Student: How does a nanobody grip a surface where greasy leucines and small alanines lie among charged arginines and acidic side chains? The target is the protein required for attachment to host cells, from Caballeronia.

Target sequence: MTAITWVLAADSSRARIFETRGLTLDLQQVEDIRNPAVRAADSTDKDRESFARSVAAFLEESRLRHRFDRLRLAVESSFLDVLDEHLSSETRKLVYEKRSNDASSIDTQDARHARR

Starting nanobody: QVQLQESGGGLVQAGGSLRLSCAASGRTFNIYIMGWFRQAPGKEREFVATIDWGDGTTYYTDSVKGRFTISRDNAKNTVYLQMNSLKPDDTAVYYCAALGLNLNLYDDKQADDYWGQGTQVTVSS

Co-folded model of the target and the binder:
């Protein structure tokens, strides 16, 4: 039996979830959650909190349905703080790696990525 | 980009052992998983063994469990495949492979895979 790994890539506007099983070099998107309150960069703290709660709820529901065994976070740092406050203790136990995924850092830190 | 260089293939009698090595160079900090795939004549390339770069968790295809061991040397960005109790059915070209993750939320390209040139392993009876 091969462990199912989910990778959450997210900021305050969007959360994408990818799945891999370690037996292939495939990374399949399994969910794409958009913050319904945000079309502009100026989302409110309330909207960000609500989105983090929605993402955490989706992860908990998915954990309860046994959809993944391990979780890797690649989340923009300010949103990571908010999200981490809403993760259930059981979901948090499945996080084996966290990495800040700041959009500006990603662009200027291209040497830290395997592409581009 | 990541470059992968394999070594260690060759001809060996059934029951024998070989150790494959694969050194990664270039932008290796984004590597998520690294390991070995193989392709026998007339067959599709198949998964053999991989190792998660984050926590070292290993994965094996069923036919090699207990006989093959994947390991890594983080200082050298190198993975090894120790192949024991080799059988004629293990004859194949073995490819080192790696998956690098690019998790830009707004880019369609989320990952790159990298492949070595392959090294022949031949197991005679």
């Amino acid at each position: 039996m091969t462990a199912i790994t989910w990778v959450l890539a997210a900021d305050s506007s969007r959360a994408r979830i990818f799945e891999t099983r370690g037996l292939t070099l495939d990374l399949q998107q399994v969910e794409d959650i958009r913050n319904p309150a945000v079309r502009a960069a100026d989302s409110t703290d309330k909207d960000r909190e609500s989105f983090a709660r929605s993402v955490a709820a989706f992860l908990e529901e998915s954990r309860l349905r046994h959809r993944f065994d391990r979780l890797r976070l690649a989340v923009e740092s300010s949103f990571l703080d908010v999200l981490d406050e809403h993760l259930s203790s059981e979901t948090r136990k499945l996080v084996y790696e966290k990495r800040s995924n700041d959009a500006s850092s990603i662009d200027t830190q291209d040497a830290r990525h395997a592409r581009r | 980009q990541v470059q992968l260089q394999e070594s260690g293939g060759g001809l060996v009698q059934a029951g024998g052992s070989l150790r494959l090595s694969c050194a990664a160079s270039g932008r290796t900090f984004n590597i998520y998983i690294m390991g070995w795939f193989r392709q026998a004549p007339g067959k599709e390339r198949e998964f053999v063994a991989t190792i998660d770069w984050g926590d070292g968790t290993t994965y094996y295809t069923d036919s090699v469990k207990g006989r093959f061991t994947i390991s890594r040397d983080n200082a050298k960005n190198t993975v090894y495949l120790q192949m024991n109790s080799l059988k004629p059915d293990d004859t194949a070209v073995y490819y080192c492979a790696a998956l690098g993750l690019n998790l830009n939320l707004y880019d369609d390209k989320q990952a790159d895979d990298y492949w070595g040139q392959g090294t022949q392993v031949t197991v005679s009876s």

Tutor: It has to cover nonpolar patches while leaving nearby charges either paired or in water. Every structure and outcome here reflects a computer model's picture of the interface rather than an experiment. Numbering runs sequentially along each chain, not by an antibody scheme, and mutations are always in the binder.

Student: In CDR1, Ile33 rests against target Gly22. What does Ile33Thr do?

Tutor: It is predicted to diminish binding greatly. The variant has no reliable placement on the target, so there are no new contacts to read. A smaller, more polar side chain may cover this spot poorly. The starting design remains the parent.

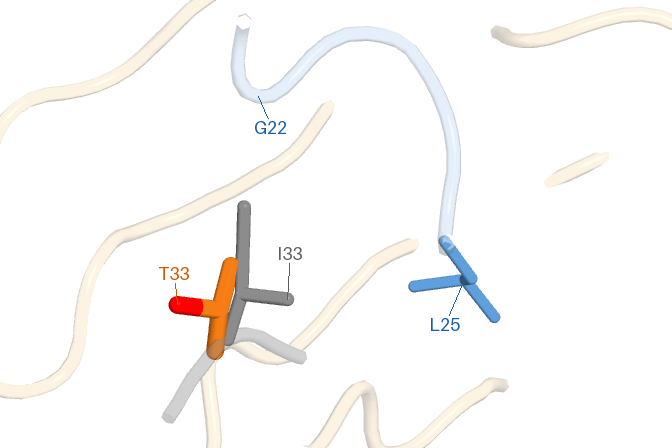
Ile33Thr laid onto the parent's pose near target Gly22 and Leu25, with the old side chain gray, the new one orange and target residues blue. Only one of the repeated predictions is pictured each time, with dashes for its possible hydrogen bonds; some don't hold up in repeat predictions, and the text doesn't count them.

Student: Its neighbor Tyr32 touches target Thr20 and Arg72. What about Tyr32Phe?

Tutor: That is predicted to boost binding, and it becomes the parent. Phe32 keeps both contacts and adds target Val7, although binder Ile33 leaves target Gly22. Without its hydroxyl, the ring probably suits this partly nonpolar strand surface better.

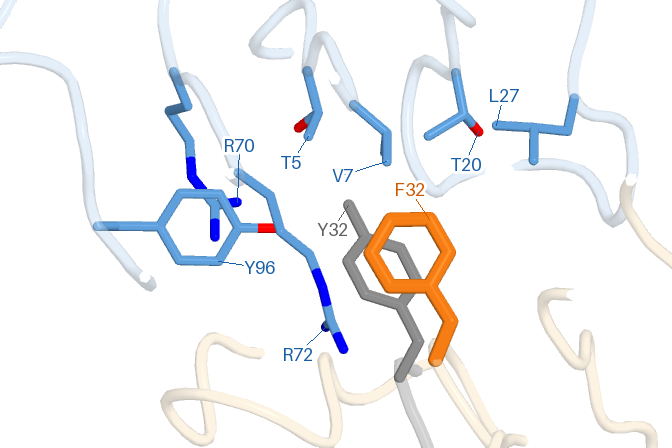
Tyr32Phe among target residues including Val7, Thr20 and Arg72.

Student: Asp55 in CDR2 forms a salt bridge with target Arg70 and touches Tyr96, while Gln110 in CDR3 meets target Arg16 and Phe18. How does Asp55Trp/Gln110Leu fare?

Tutor: The pair is predicted to be strongly deleterious. Trp55 lies against target Arg70, Val95 and Tyr96, and Leu110 retains only target Phe18. Binder Asp52 also loses its hydrogen bond to target Tyr96. The added bulk seems a poor trade for polar pairing, though either mutation could contribute.

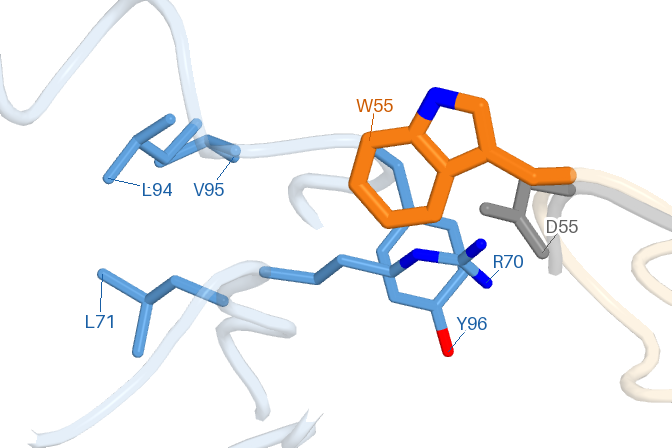
Asp55Trp near target Arg70, Val95 and Tyr96, with the parent laid onto the new pose.

Student: Arg27Gln/Asp55Tyr replaces that same bridging aspartate, plus a CDR1 arginine that grazes target Arg115 and Arg116. What happens?

Tutor: This variant is predicted to diminish binding. Gln27 has no stable partner, and Tyr55 touches target Tyr96 without pairing with Arg70. The missing salt bridge is a plausible cause, but the two mutations aren't separated.

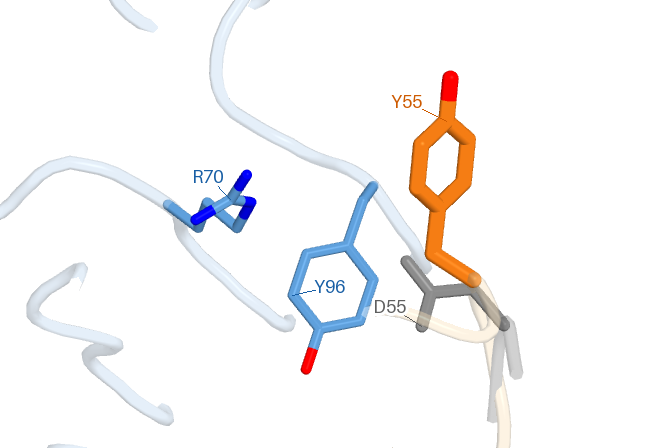
Asp55Tyr beside target Arg70 and Tyr96.

Student: And Phe29Ile/Leu99Phe? Phe29 in CDR1 now sits against target Ile106, and Leu99 in CDR3 against target Leu25.

Tutor: Together they are predicted to be deleterious. Ile29 only brushes target Arg99, while Phe99 stays on target Leu25. The binder shifts, and its Phe32 loses target Val7 and Thr20. Both positions remain hydrophobic, so altered shape at one or both may be the trouble.

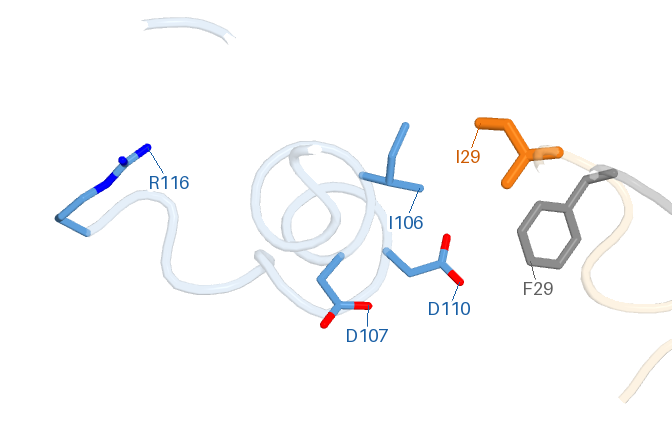
Phe29Ile with target Ile106, Asp107, Asp110 and Arg116.

Student: Leu105 in CDR3 nestles against target Ala9, Ala10, Asp11 and Arg16, with backbone hydrogen bonds to Arg14 and Arg16. What comes of Leu105Ala?

Tutor: It is predicted to diminish binding. Ala105 only skims target Asp11 and Arg14, the pose moves, and binder Tyr106, Gln110 and Ala111 lose contacts. The leucine probably anchors this stretch of loop in a way that a methyl group cannot.

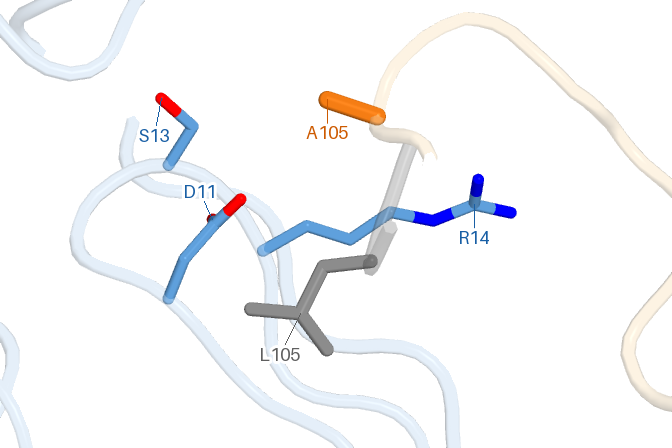
Leu105Ala near target Asp11, Ser13 and Arg14, with the parent laid onto the new pose.

Student: Back at the aspartate that contacts target Arg70 and Tyr96, what does Asp55Val do alone?

Tutor: It is predicted to diminish binding sharply. Val55 still touches target Tyr96, but the salt bridge is gone, and binder Asp113 slips off target Leu25. This isolates position 55 and suggests that its negative charge matters, consistent with both paired variants that remove it.

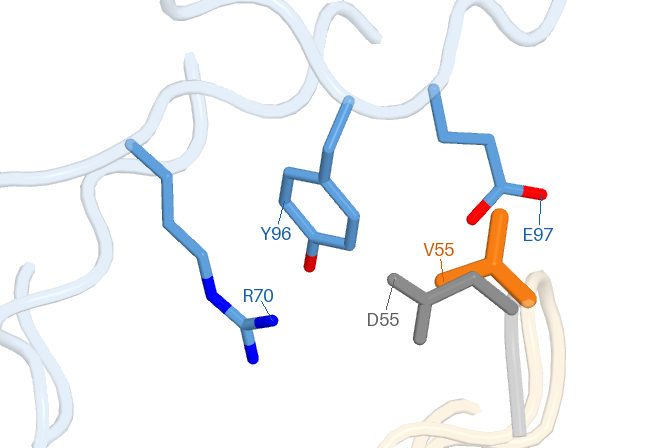
Asp55Val with target Arg70, Tyr96 and Glu97.

Student: Leu99Ser/Leu105Ala changes the leucine on target Leu25 and the one on the patch around target Ala9. What is the result?

Tutor: The combination is predicted to be deleterious. Ser99 touches target Leu25 and hydrogen-bonds to its backbone, while Ala105 keeps just a backbone bond to target Arg14. In the shifted pose, binder Asp52 gains a salt bridge to target Arg72, but binder Tyr106 loses its bond to target Asp11. The new polar contacts apparently don't make up for removing Leu105.

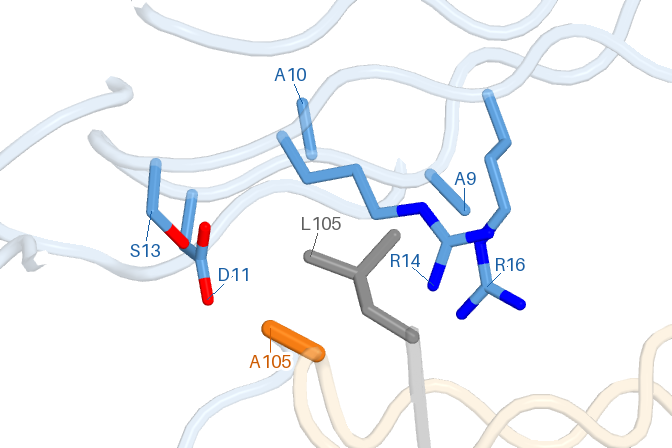
Leu105Ala with target residues including Ala9, Asp11, Arg14 and Arg16.

Student: What about Leu105Ile on that same patch?

Tutor: That is predicted to be neutral, so the parent keeps leucine. Ile105 covers target Ala9, Ala10, Asp11 and Arg14 and retains the backbone bond to Arg16. An aliphatic side chain of equal size seems to do the same job.

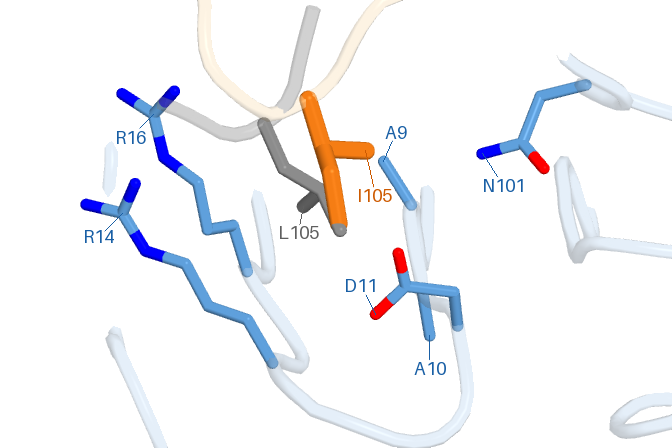
Leu105Ile with target residues including Ala9, Ala10, Asp11 and Arg14.

Student: Asp108 in CDR3 makes only glancing contact with target Arg16. How does Asp108Trp do?

Tutor: It is predicted to diminish binding. Trp108 hardly reaches that arginine either, and elsewhere binder Tyr59 gains target Arg21. The contacts don't explain this result.

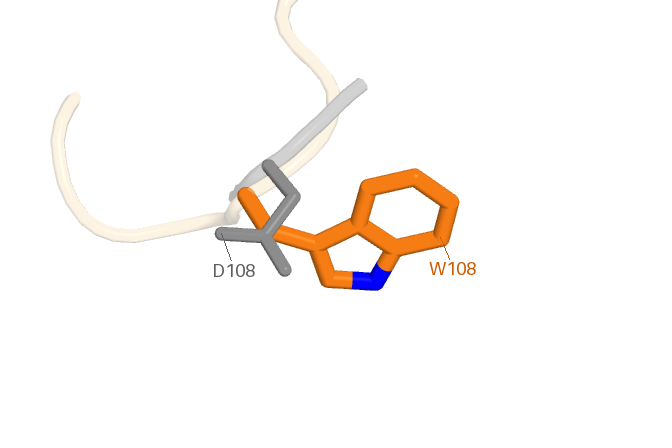
Asp108Trp, with no target residue close enough to draw.

Student: Gly26 in CDR1 grazes target Arg115 and Arg116, and binder Leu105 still covers the alanine patch. What does Gly26Pro/Leu105Lys give?

Tutor: A variant that is predicted to be deleterious. Pro26 has no lasting contact, and Lys105 only brushes target Asp11, Ser13 and Arg14. The pose shifts, and binder Tyr106 loses its hydrogen bond to target Asp11. Lysine forms no salt bridge with that aspartate and may be costly to bury, although the proline could also contribute.

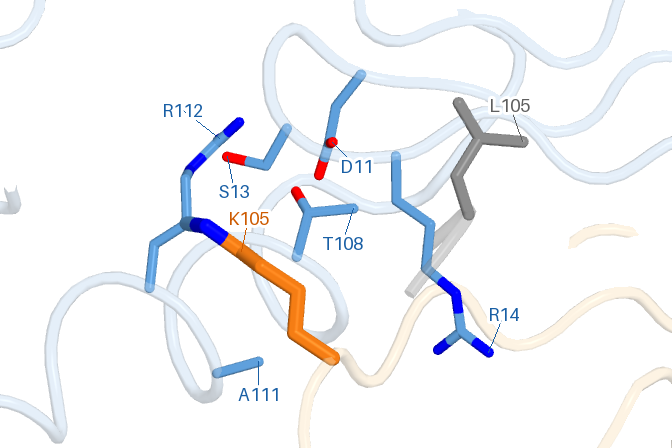
Leu105Lys near target Asp11, Ser13 and Arg14, with the parent laid onto the new pose.

Student: Leu103 in CDR3 lightly touches target Ala74 and Asn101. And Leu103Tyr?

Tutor: It is predicted to be neutral and isn't kept. Tyr103 hydrogen-bonds to target Arg72 and lies against Ala74, Arg99 and Asn101. Perhaps the cost of stripping water from polar groups offsets the added contacts.

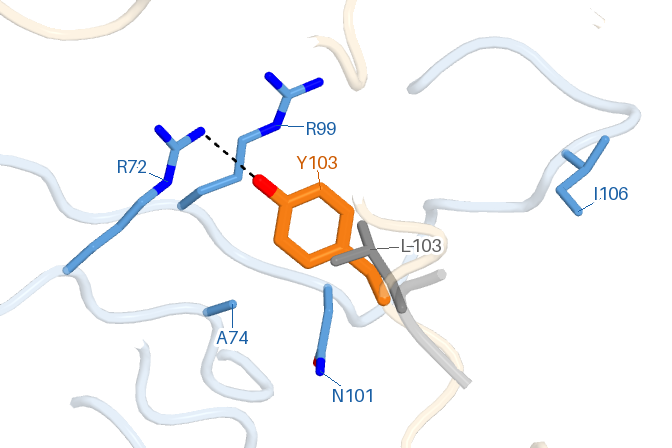
Leu103Tyr with target residues including Arg72, Ala74, Arg99 and Asn101.

Student: Suppose tyrosine replaces the leucine on target Ala9, Ala10, Asp11 and Arg16 instead, as Leu105Tyr?

Tutor: There it is predicted to diminish binding. Tyr105 still covers much of the patch, and hydrogen-bonds to target Asn101 and the backbones of Ala10 and Ala74. However, the backbone bonds to target Arg14 and Arg16 disappear, and binder Tyr106 loses its bond to target Asp11 and its contact with Arg14. The larger ring likely fits at the expense of the surrounding loop.

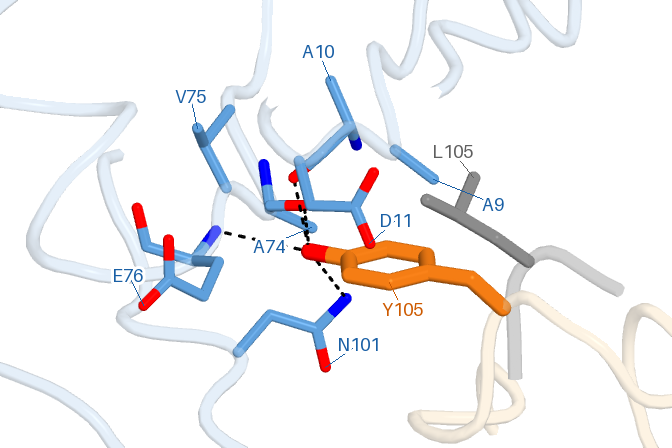
Leu105Tyr with target residues including Ala10, Asp11, Ala74 and Asn101.

Student: The parent still carries only Tyr32Phe. Its Phe29 rests on target Ile106, and its Gly54, in CDR2, skims target Arg72 and Glu97. What about Phe29Ser/Gly54Ser?

Tutor: This pair is predicted to boost binding greatly, and both mutations pass into the parent. Ser29 makes a backbone hydrogen bond to target Arg99, and Ser54 meets target Glu97. The binder resettles, bringing its Ile33 onto target Leu23 and Leu25, while its Thr50 switches from the backbone of target Gly22 to that of Leu23. Better seating on this leucine-bearing loop may explain the gain, but neither serine can be credited alone.

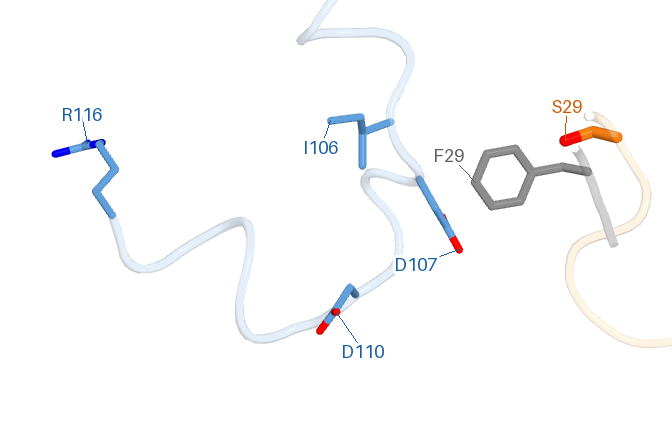
Phe29Ser with target Ile106, Asp107, Asp110 and Arg116.

Student: In this parent's CDR3, Leu103 touches target Asn101 and makes a backbone bond to it, while Ala111 just reaches target Leu27. How does Leu103Tyr/Ala111Asp compare?

Tutor: It is predicted to be neutral, so the parent stands. Tyr103 again hydrogen-bonds to target Arg72 and contacts Ala74 and Asn101, and Asp111 lies against target Leu27. As before, the tyrosine's extra contacts come with no evident advantage.

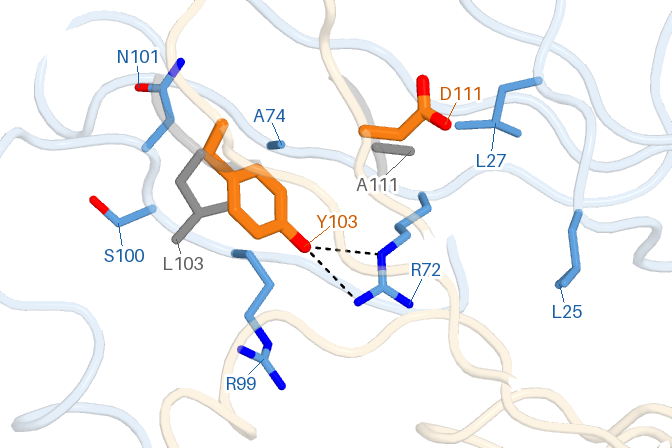
Leu103Tyr/Ala111Asp with target residues including Leu27, Arg72, Ala74 and Asn101.

Student: Thr57 in CDR2 touches target Leu23 and Arg70, and binder Leu105 remains on the alanine patch. What does Thr57Leu/Leu105Ile do?

Tutor: It is predicted to be beneficial and becomes the parent. Leu57 keeps the same partners, Ile105 leans on target Arg14 while retaining the backbone bond to Arg16, and binder Phe32 gains target Thr5. Leucine may better cover target Leu23 and the hydrocarbon stem of Arg70. The earlier neutral prediction for Leu105Ile fits that idea, but it comes from a different parent, so the credit is uncertain.

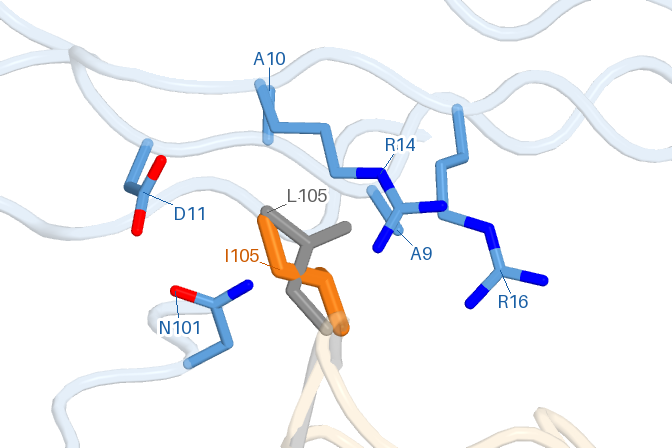
Leu105Ile with target residues including Ala9, Asp11, Arg14 and Arg16.

Student: Which design comes out best overall?

Tutor: The one carrying Phe29Ser/Tyr32Phe/Gly54Ser/Thr57Leu/Leu105Ile. This set is predicted to boost binding greatly over the start, and its interface is modelled with confidence.

Final nanobody: QVQLQESGGGLVQAGGSLRLSCAASGRTSNIFIMGWFRQAPGKEREFVATIDWSDGLTYYTDSVKGRFTISRDNAKNTVYLQMNSLKPDDTAVYYCAALGLNLNIYDDKQADDYWGQGTQVTVSS

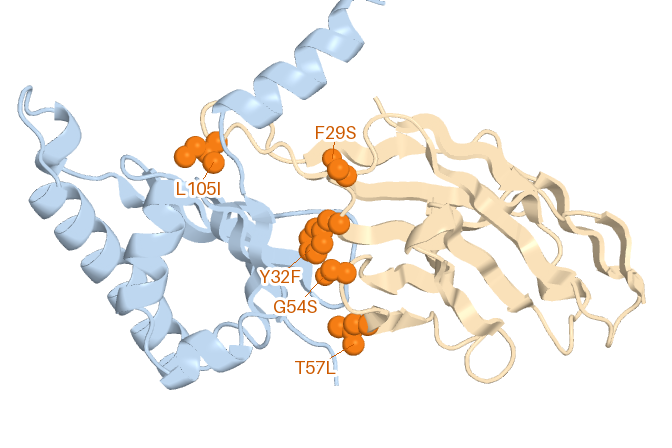
The whole final complex, with the target pale blue, the binder pale orange and side chains that differ from the start as orange spheres.

Student: So what does this target want from a binder?

Tutor: The predictions favor fitted nonpolar side chains alongside a preserved charge pair. That means Phe32 on the strands around target Val7 and Thr20, Ile33 on target Leu23 and Leu25, leucine or isoleucine at 105 on target Ala9 and Ala10, and an acidic Asp55 facing target Arg70. They also favor serines at 29 and 54 together, and Leu57 in company with Ile105.

Other contacts support the modelled interface without being tested singly. Binder Asp52 also pairs with target Arg70, binder Tyr106 hydrogen-bonds to target Asp11, and binder Phe37, Leu99 and Trp115 gather around target Leu25.

In the binder, the predictions argue against removing the charge at 55, threonine at 33, tryptophan at 108, and a tiny, aromatic or probably charged residue at 105. They give little reason to add hydrogen bonds for their own sake, especially where doing so unsettles a neighbor's existing contacts.